# A nanobody against a hemerythrin domain protein

The target is a hemerythrin domain-containing protein from Streptosporangiaceae bacterium NEAU-GS5.

Target sequence: MIDFTMMYAVHAAFRRDLRLLAHHLDEARWDMFTRQLLVHHQAEDASLWPVVRERLGGDARGLAILADMEAEHALIDPLLEARDVVKLAEALNAHLDHEEREALPLIDSVLTEQEWARFAAGTRERQGGVNEDVKAFLAWLLEDAPGDLRERVFAFLPPQARQILAS

Starting nanobody, numbered sequentially along the chain: QVQLVESGGRLVQTGGSLRLSCAASGDTSRILASGWFRQAPGKEREFVAAINSSGSTTYYADSVAGRFTISRDNAKNTVALQMNSLKPEDTAIYYCAAIGPYSSGYREMYWGQGTQVTVSS

This is the structural model for those sequences.
């Protein structure tokens, strides 16, 4: 059974940033939000959906869910370029809800934990390989996070990542 | 490569209706979503409407919601924008866009040359 803690944590950070950006379009927050969103969606489109699609075979329902995920990503990018935060929040929140409701259970049904770990490692590589990139990602991820979410993420992290966060 | 050709832009009176069409050709299997944007003189290009490749999901700018409808015909590789209750502020060049996959870190975007819509009082 795949542990989606980090996926839910990343989604929570996106939802947080959408709320904050709708209140005030801070350029530093916009830049980090955009970077993290593009890394997230590019990793899924390049590294996750192809593997899931291969495992589905002829499952028409599952294939339709994956097609929706990639197409929803495509709809979001022009809203990012237009900096239309209100429409972006509508589109992205709907996409995150859809992914959590239908795509995550689909992934759990057809991927092994090892295949999931390979995807997660590739996503970290897209973040950058140095400690400063890891520290920046974790700081972004955990900003204003509720204590129970912080505890679950911290317990999920390997010792090296915990040490980077503490330094 | 994807080529897009818009049609249907013209002069119309306030309260009138227009239908814009966008025909796609070339490697149309790469299209994941399509949309319409517009640019009024002296302003930046702004989002109008978007639709995913299956037609199941649409988004509209607040300024056009309830008045404009985006649709697609996958058999003909066309996307349409039905514009009702037109206002002078809708005057702009309307551009069709097709949105493809990520390629080398960039979102593939294809644009038509635009079609002029003018709404007179």
């Amino acid at each position: 059974m795949i542990d989606f803690t980090m996926m839910y944590a990343v989604h929570a950070a996106f939802r947080r940033d959408l709320r904050l950006l709708a209140h005030h379009l801070d350029e530093a927050r916009w830049d980090m939000f955009t970077r993290q969103l593009l890394v997230h969606h590019q990793a899924e489109d390049a590294s996750l959906w192809p593997v899931v699609r291969e495992r589905l075979g002829g499952d028409a329902r599952g294939l339709a869910i994956l097609a929706d995920m990639e197409a929803e990503h495509a709809l979001i990018d022009p809203l990012l370029e237009a900096r239309d935060v209100v429409k972006l929040a509508e589109a992205l929140n709907a996409h995150l809800d859809h992914e959590e409701r239908e795509a995550l259970p689909l992934i759990d049904s057809v991927l092994t934990e090892q295949e999931w770990a390979r995807f997660a490692a590739g996503t970290r590589e897209r973040q950058g390989g140095v400690n400063e990139d890891v520290k920046a990602f974790l700081a972004w991820l955990l900003e204003d996070a509720p204590g129970d979410l912080r505890e679950r993420v911290f317990a999920f992290l390997p010792p090296q990542a915990r040490q980077i966060l503490a330094s | 490569q994807v080529q897009l050709v818009e049609s249907g832009g013209r002069l119309v009176q306030t309260g009138g209706s227009l239908r814009l069409s966008c025909a796609a050709s070339g490697d149309t299997s790469r299209i994941l979503a399509s949309g319409w944007f517009r640019q009024a003189p002296g302003k930046e290009r702004e989002f109008v409407a978007a639709i995913n490749s299956s037609g199941s999901t649409t988004y509209y700018a607040d300024s056009v919601a309830g008045r404009f409808t985006i649709s697609r015909d996958n058999a003909k590789n066309t996307v349409a924008l039905q514009m009702n209750s037109l206002k002078p502020e809708d005057t702009a060049i309307y551009y069709c866009a097709a949105i493809g996959p990520y390629s080398s870190g960039y979102r593939e975007m294809y644009w038509g040359q635009g079609t002029q819509v003018t709404v007179s009082s």

All structures and binding effects described here are predicted by computation, and none has been measured in a laboratory.

## CDR2 and CDR3 against the target's helices

In terms of predicted binding, p.Asn52Glu is a large step backward from the parent, the best design so far, which here is the starting nanobody. Asn52, in the binder's CDR2 loop, rests against target Leu75. With glutamate there, the model cannot place the nanobody reliably. A negative charge may be unwelcome beside that greasy leucine and the target's nearby Asp68 and Glu72.

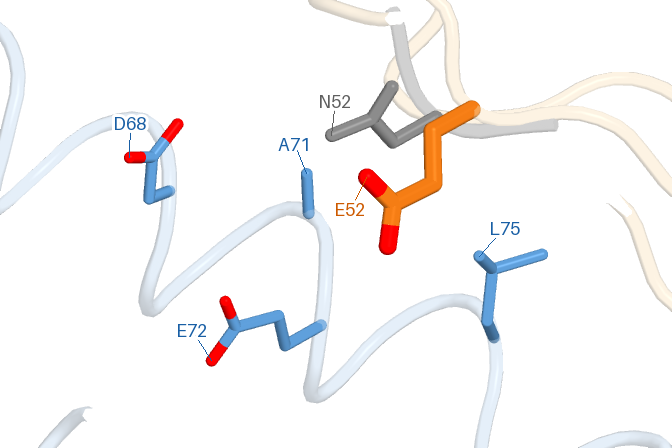
The p.Asn52Glu site with target Asp68, Ala71, Glu72 and Leu75, showing the old side chain in gray, the new one in orange and target residues in blue. Here and below, any dashes link polar atoms that lie close in one sampled model; the text counts only contacts that most of the models share.

In the model, the p.Pro101Leu mutant seems to bind more strongly than the parent. Pro101, in CDR3, only grazes target Glu70, whereas leucine lies against both Glu70 and Asp45. Elsewhere, binder Phe37 gains contact with target Glu81, Ile99 with Asp77, and Arg107 settles against His73, while binder Tyr102 leaves target His41, Gln42 and Asp45. Leucine's longer reach, together with a backbone freed from the proline ring, probably lets the loop seat differently. This mutant becomes the parent.

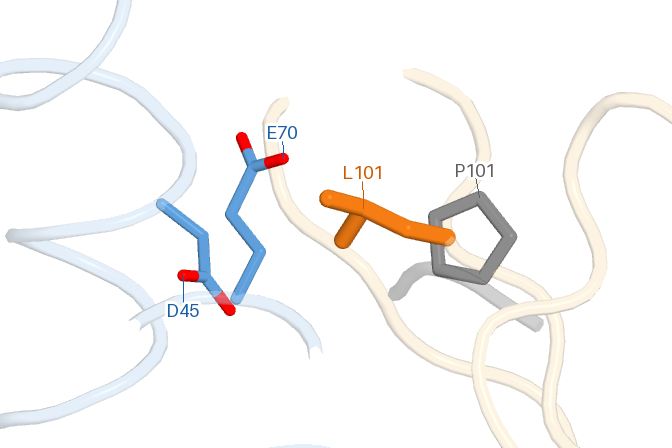
The p.Pro101Leu site with target Asp45 and Glu70.

Predicted affinity after p.Ser53Val stands above that of the parent. Neither serine nor valine at this CDR2 position keeps a lasting hold on the target, so contacts do not explain the gain. Branched valine might help shape the loop, but that is a guess. Val53 is carried forward alongside Leu101.

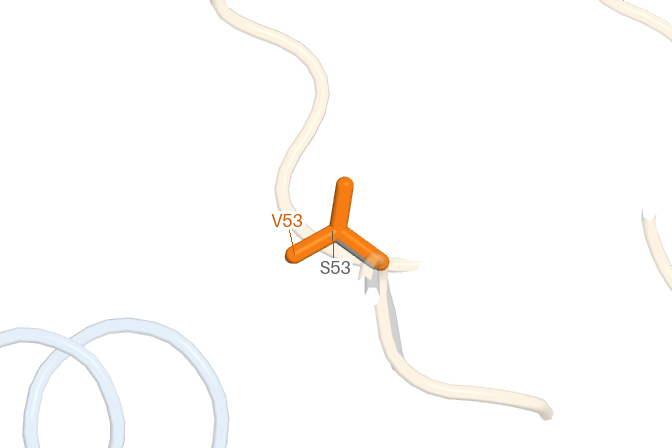
The p.Ser53Val site, with no target residue near enough to draw.

## Along CDR3

The p.Gly105Met mutation is predicted to leave the nanobody far less able to bind than the parent. Binder Gly105 skims target Gln42 and Ala46, and the methionine mutant has no dependable placement on the target. Glycine fits tight spaces and allows backbone angles that other residues resist, and either property could matter here.

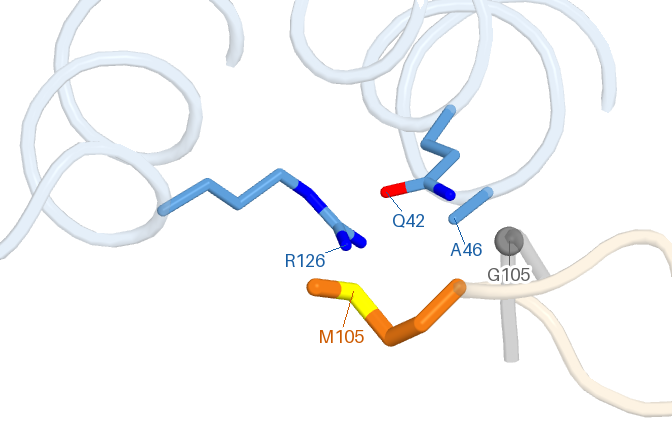
The p.Gly105Met mutant overlaid on the parent's pose, with target Gln42, Ala46 and Arg126.

For p.Arg107Leu, the computed direction of binding is steeply downward. In the parent, binder Arg107 forms salt bridges with target Asp45 and Asp77 and lies along His73, Ala74 and Asp77. The mutant docks differently, with Leu107 against target Glu72, Ala91, Ala94 and His95. Leucine cannot pair with the aspartates, which suggests that arginine's charge helps fix where the nanobody sits.

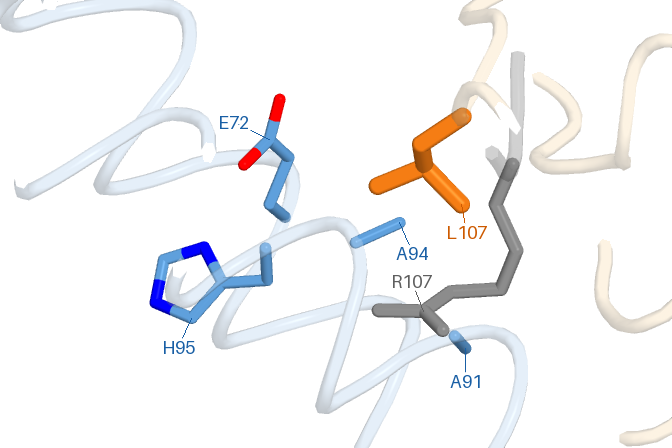
The p.Arg107Leu site with target Glu72, Ala91, Ala94 and His95, the parent overlaid on the mutant's pose.

Our calculations indicate that p.Gly100Lys + p.Glu108Lys favors complex formation relative to the parent. Neither CDR3 position makes persistent contact with the target, before or after. Elsewhere, binder Arg30 gains a salt bridge to target Glu70, while binder Leu32 loses touch with target Ala74, and Tyr106 with Gln42. The pair makes the nanobody more positive, which plausibly suits this acidic surface, though neither mutation can be credited alone. Both lysines join Val53 and Leu101 in the new parent.

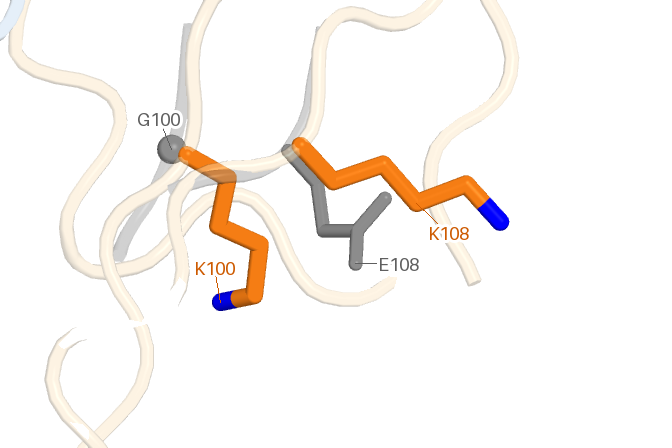
The p.Gly100Lys + p.Glu108Lys sites, with no target residue close enough to show.

In terms of modelled binding, p.Ile99Gly + p.Arg107Tyr is a major setback from the parent. Binder Ile99 covers target Ala74, Asp77 and Pro78, and glycine gives up that coverage. Tyr107 still lies against target Ala74 and Asp77, but the salt bridges and the His73 contact are gone. New backbone hydrogen bonds, from binder Tyr60 to target Lys87 and from binder Ser104 to target Arg126, apparently cannot compensate. Nonpolar contact and charge pairing vanish together, so their separate costs are unknown.

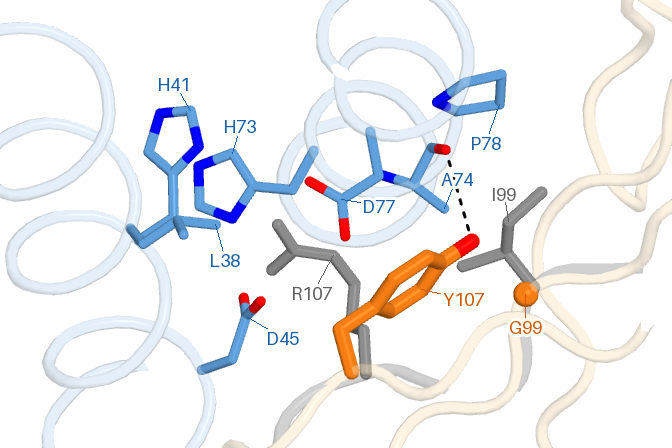
The p.Ile99Gly + p.Arg107Tyr sites, with target residues including Asp45, His73, Ala74, Asp77 and Pro78.

The p.Ser104Met mutant seems, by prediction, to bind about as strongly as the parent. Serine and methionine both just brush target Gln42, Ala46 and Arg126. Farther away, binder Asn52 and Tyr60 gain contacts while Leu32, Phe47 and Tyr59 shed some. This part of CDR3 probably has room for a larger side chain but no pocket to reward it, and the parent keeps serine.

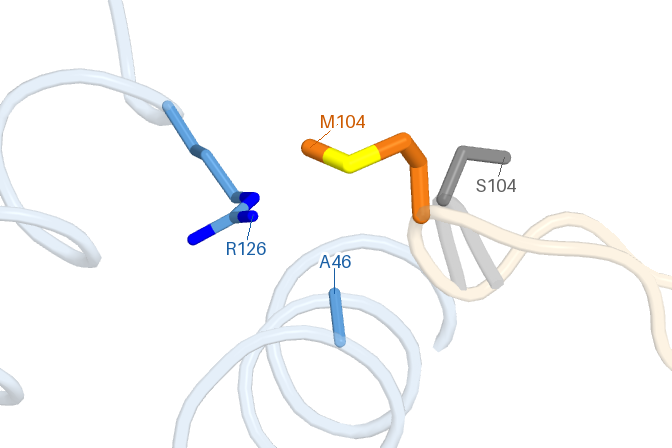
The p.Ser104Met site with target Ala46 and Arg126.

Computed affinity after p.Gly105Ser stands far below that of the parent. Where glycine lightly meets target Gln42, Asp45 and Ala46, serine presses against Ala46. Binder Leu101 loses target Asp45 and binder Arg30 loses its salt bridge to Glu70, although Leu32, Asn52 and Tyr106 pick up contacts. Since small serine and long methionine both fare badly, the likely lesson is that the loop needs glycine's size or flexibility here.

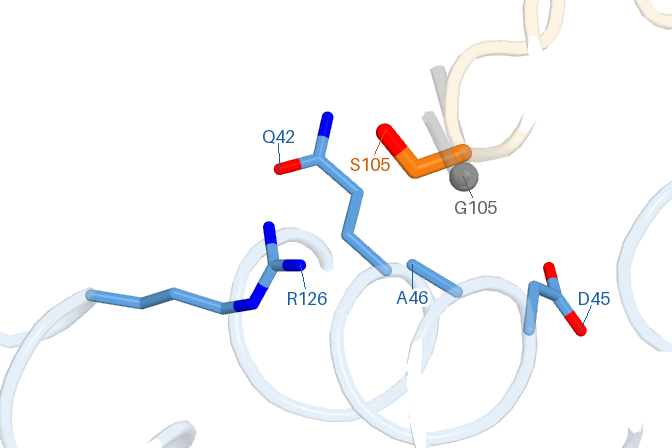
The p.Gly105Ser site with target Gln42, Asp45, Ala46 and Arg126.

## CDR2 beside target Leu75 and Leu79

The p.Tyr59Trp mutation is expected to leave the nanobody much less able to bind than the parent. Binder Tyr59 spreads across target Leu75, Leu79, Glu90 and Ala91. Tryptophan keeps these contacts except Leu79, and binder Leu32 also slips off target Ala71. The bulkier ring may fit poorly, or the tyrosine hydroxyl may matter, but such modest contact changes do not fully explain so large a drop.

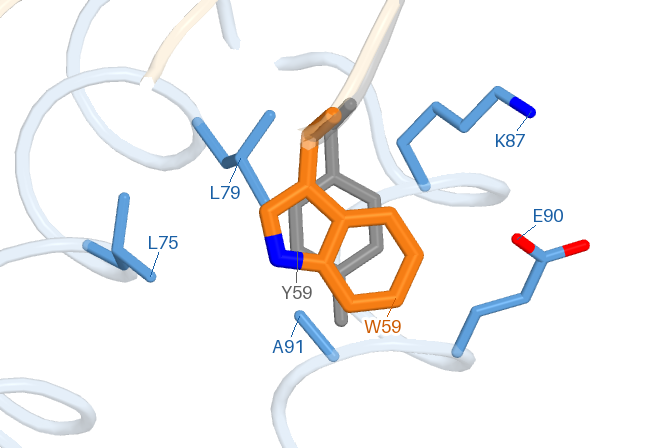
The p.Tyr59Trp site with target Leu75, Leu79, Lys87, Glu90 and Ala91.

## Around target Asp45 and Asp77

With p.Arg107Ala, predicted binding heads sharply downward from the parent. Alanine has neither the charge to pair with target Asp45 and Asp77 nor the length to lie along His73 and Ala74, and no convincing complex emerges. Together with the leucine mutant, this suggests that a nonpolar side chain, short or long, cannot stand in for arginine.

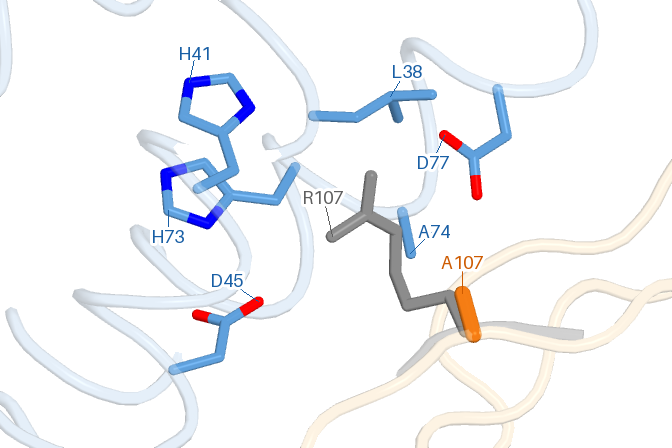
The p.Arg107Ala mutant overlaid on the parent's pose, with target residues including Asp45, His73, Ala74 and Asp77.

Our calculations indicate that p.Ser103Arg + p.Arg107Tyr strongly disfavors complex formation. In the parent, binder Ser103 only glances off target Ala46, while Arg107 holds the aspartates. The mutant's position on the target is left uncertain. Its net charge is unchanged, so a positive residue elsewhere in CDR3 does not appear to replace Arg107, although Arg103 may bring a penalty of its own.

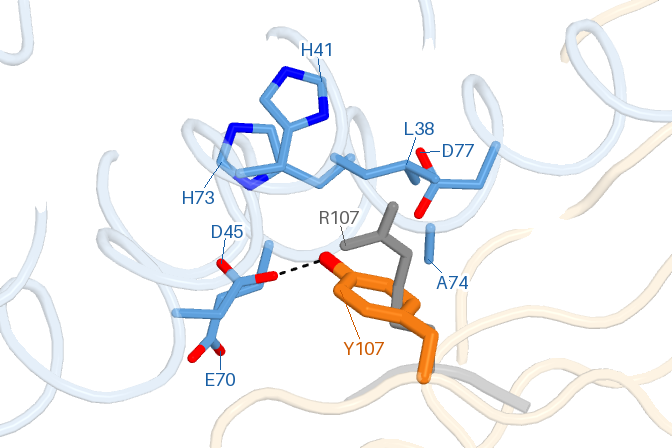
The p.Arg107Tyr site in this mutant, with target residues including Asp45, Glu70, His73 and Asp77.

In terms of computed binding, p.Leu32Asn + p.Arg107Gly is a long step back from the parent. Leu32, in the binder's CDR1, normally leans on target Glu70 and Ala71. Asparagine makes that spot polar while glycine removes the salt-bridging side chain at 107, and the model finds no trustworthy arrangement. Losing Arg107 could be enough to account for this, so the mutant says little about Asn32.

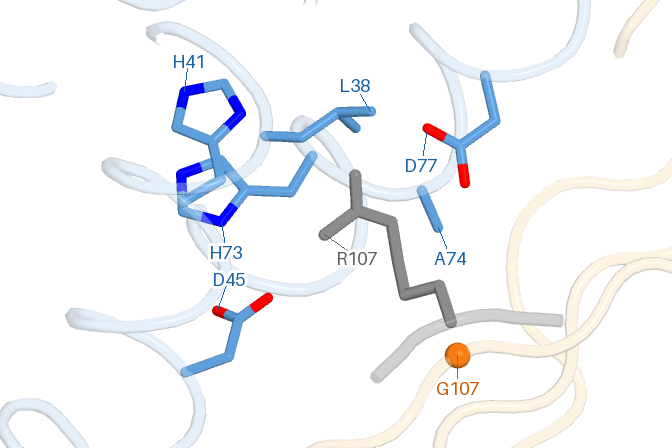
The p.Arg107Gly site in this mutant, overlaid on the parent's pose, with target residues including Asp45, His73, Ala74 and Asp77.

## Contacts across the three loops

The p.Thr57Ile mutant is modelled as binding about as strongly as the parent. Threonine and isoleucine at this CDR2 position both rest on target Leu75. Binder Asn52 joins them there, while binder Tyr59 lets go of target Leu79. Both side chains branch close to the backbone, and threonine may already supply what nonpolar contact is useful. Thr57 stays.

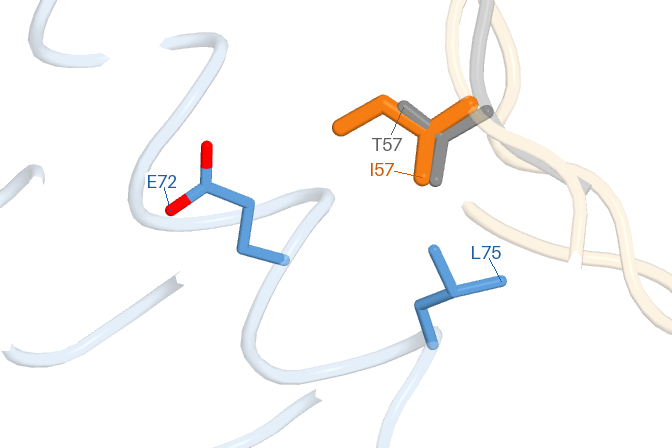
The p.Thr57Ile site with target Glu72 and Leu75.

Predicted affinity after p.Leu32Ile + p.Ser103Ile stands below that of the parent. Binder Ile32 keeps target Glu70 but trades Ala71 for Ala74, and Ile103 reaches target Ala46 as faintly as serine does. Binder Asn52 and Tyr60 gain contacts, but Ile99 loses target Asp77 and Pro78, and Tyr59 loses Leu79. The nanobody may shift enough to loosen its central contacts, though either mutation could be responsible.

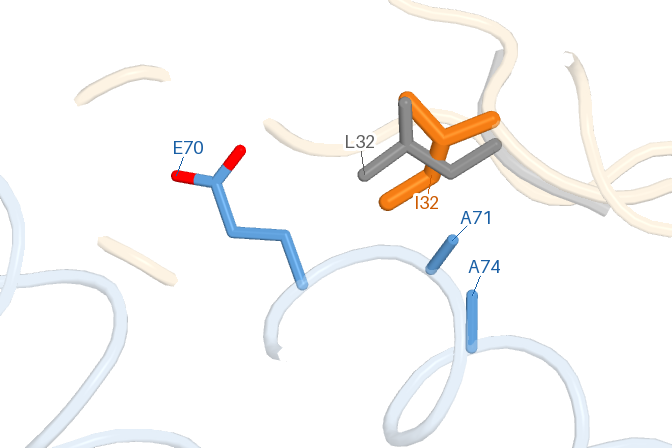
The p.Leu32Ile site in this mutant, with target Glu70, Ala71 and Ala74.

The p.Tyr106Leu mutation is predicted to leave the nanobody about as able to bind as the parent. Either side chain at this CDR3 position makes only passing contact with target Gln42, so the aromatic ring appears to add little to the interface. The mutation is not carried forward.

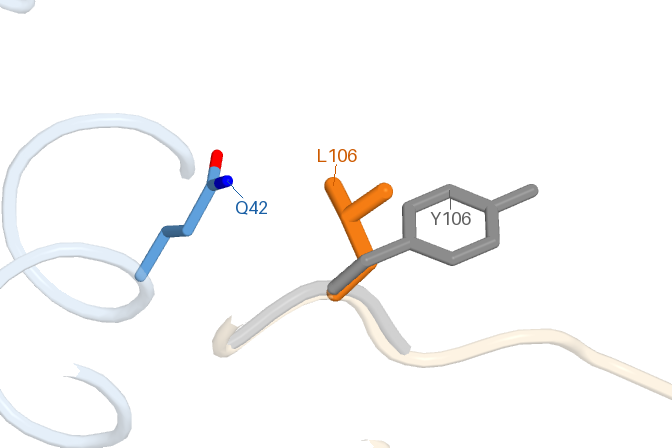
The p.Tyr106Leu site with target Gln42.

## The whole interface

The best design carries p.Ser53Val + p.Gly100Lys + p.Pro101Leu + p.Glu108Lys. It is predicted to bind far better than the starting nanobody, and its interface is modelled with confidence.

Final sequence: QVQLVESGGRLVQTGGSLRLSCAASGDTSRILASGWFRQAPGKEREFVAAINVSGSTTYYADSVAGRFTISRDNAKNTVALQMNSLKPEDTAIYYCAAIKLYSSGYRKMYWGQGTQVTVSS

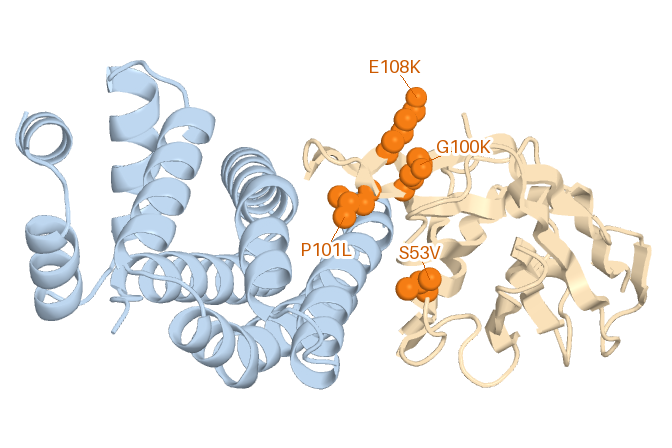
The final complex, with the target in pale blue, the nanobody in pale orange and the side chains that differ from the start as orange spheres.

The predictions favor a binder that covers the target's nonpolar helical patch at Ala74, Leu75, Pro78 and Leu79 and meets the surrounding acids with positive charge. The clearest requirement is binder Arg107, paired with target Asp45 and Asp77, since every mutant lacking it falls far behind. Further modelled salt bridges join binder Arg30 to target Glu70, binder Arg45 to target Glu81, and binder Asp62 to target Lys87.

The nonpolar coverage comes from the binder's Ala33, Ala50, Tyr59 and Ile99, helped by framework Phe37 and Phe47, with Leu32, Met109 and Trp111 alongside. Most of these are not varied alone, so their importance is inferred from the structure. Among the binder positions that are, the predictions prefer tyrosine to tryptophan at 59, leucine to proline at 101, and glycine to either replacement at 105. They also favor Val53 and the Lys100 and Lys108 pair, though none of these holds the target directly. Positions 57, 104 and 106 each accept the hydrophobic substitution tried, with no expected gain.

The changes the predictions warn against most are removing the binder's Arg107, adding a side chain at 105, enlarging the ring at 59, and placing a negative charge at 52.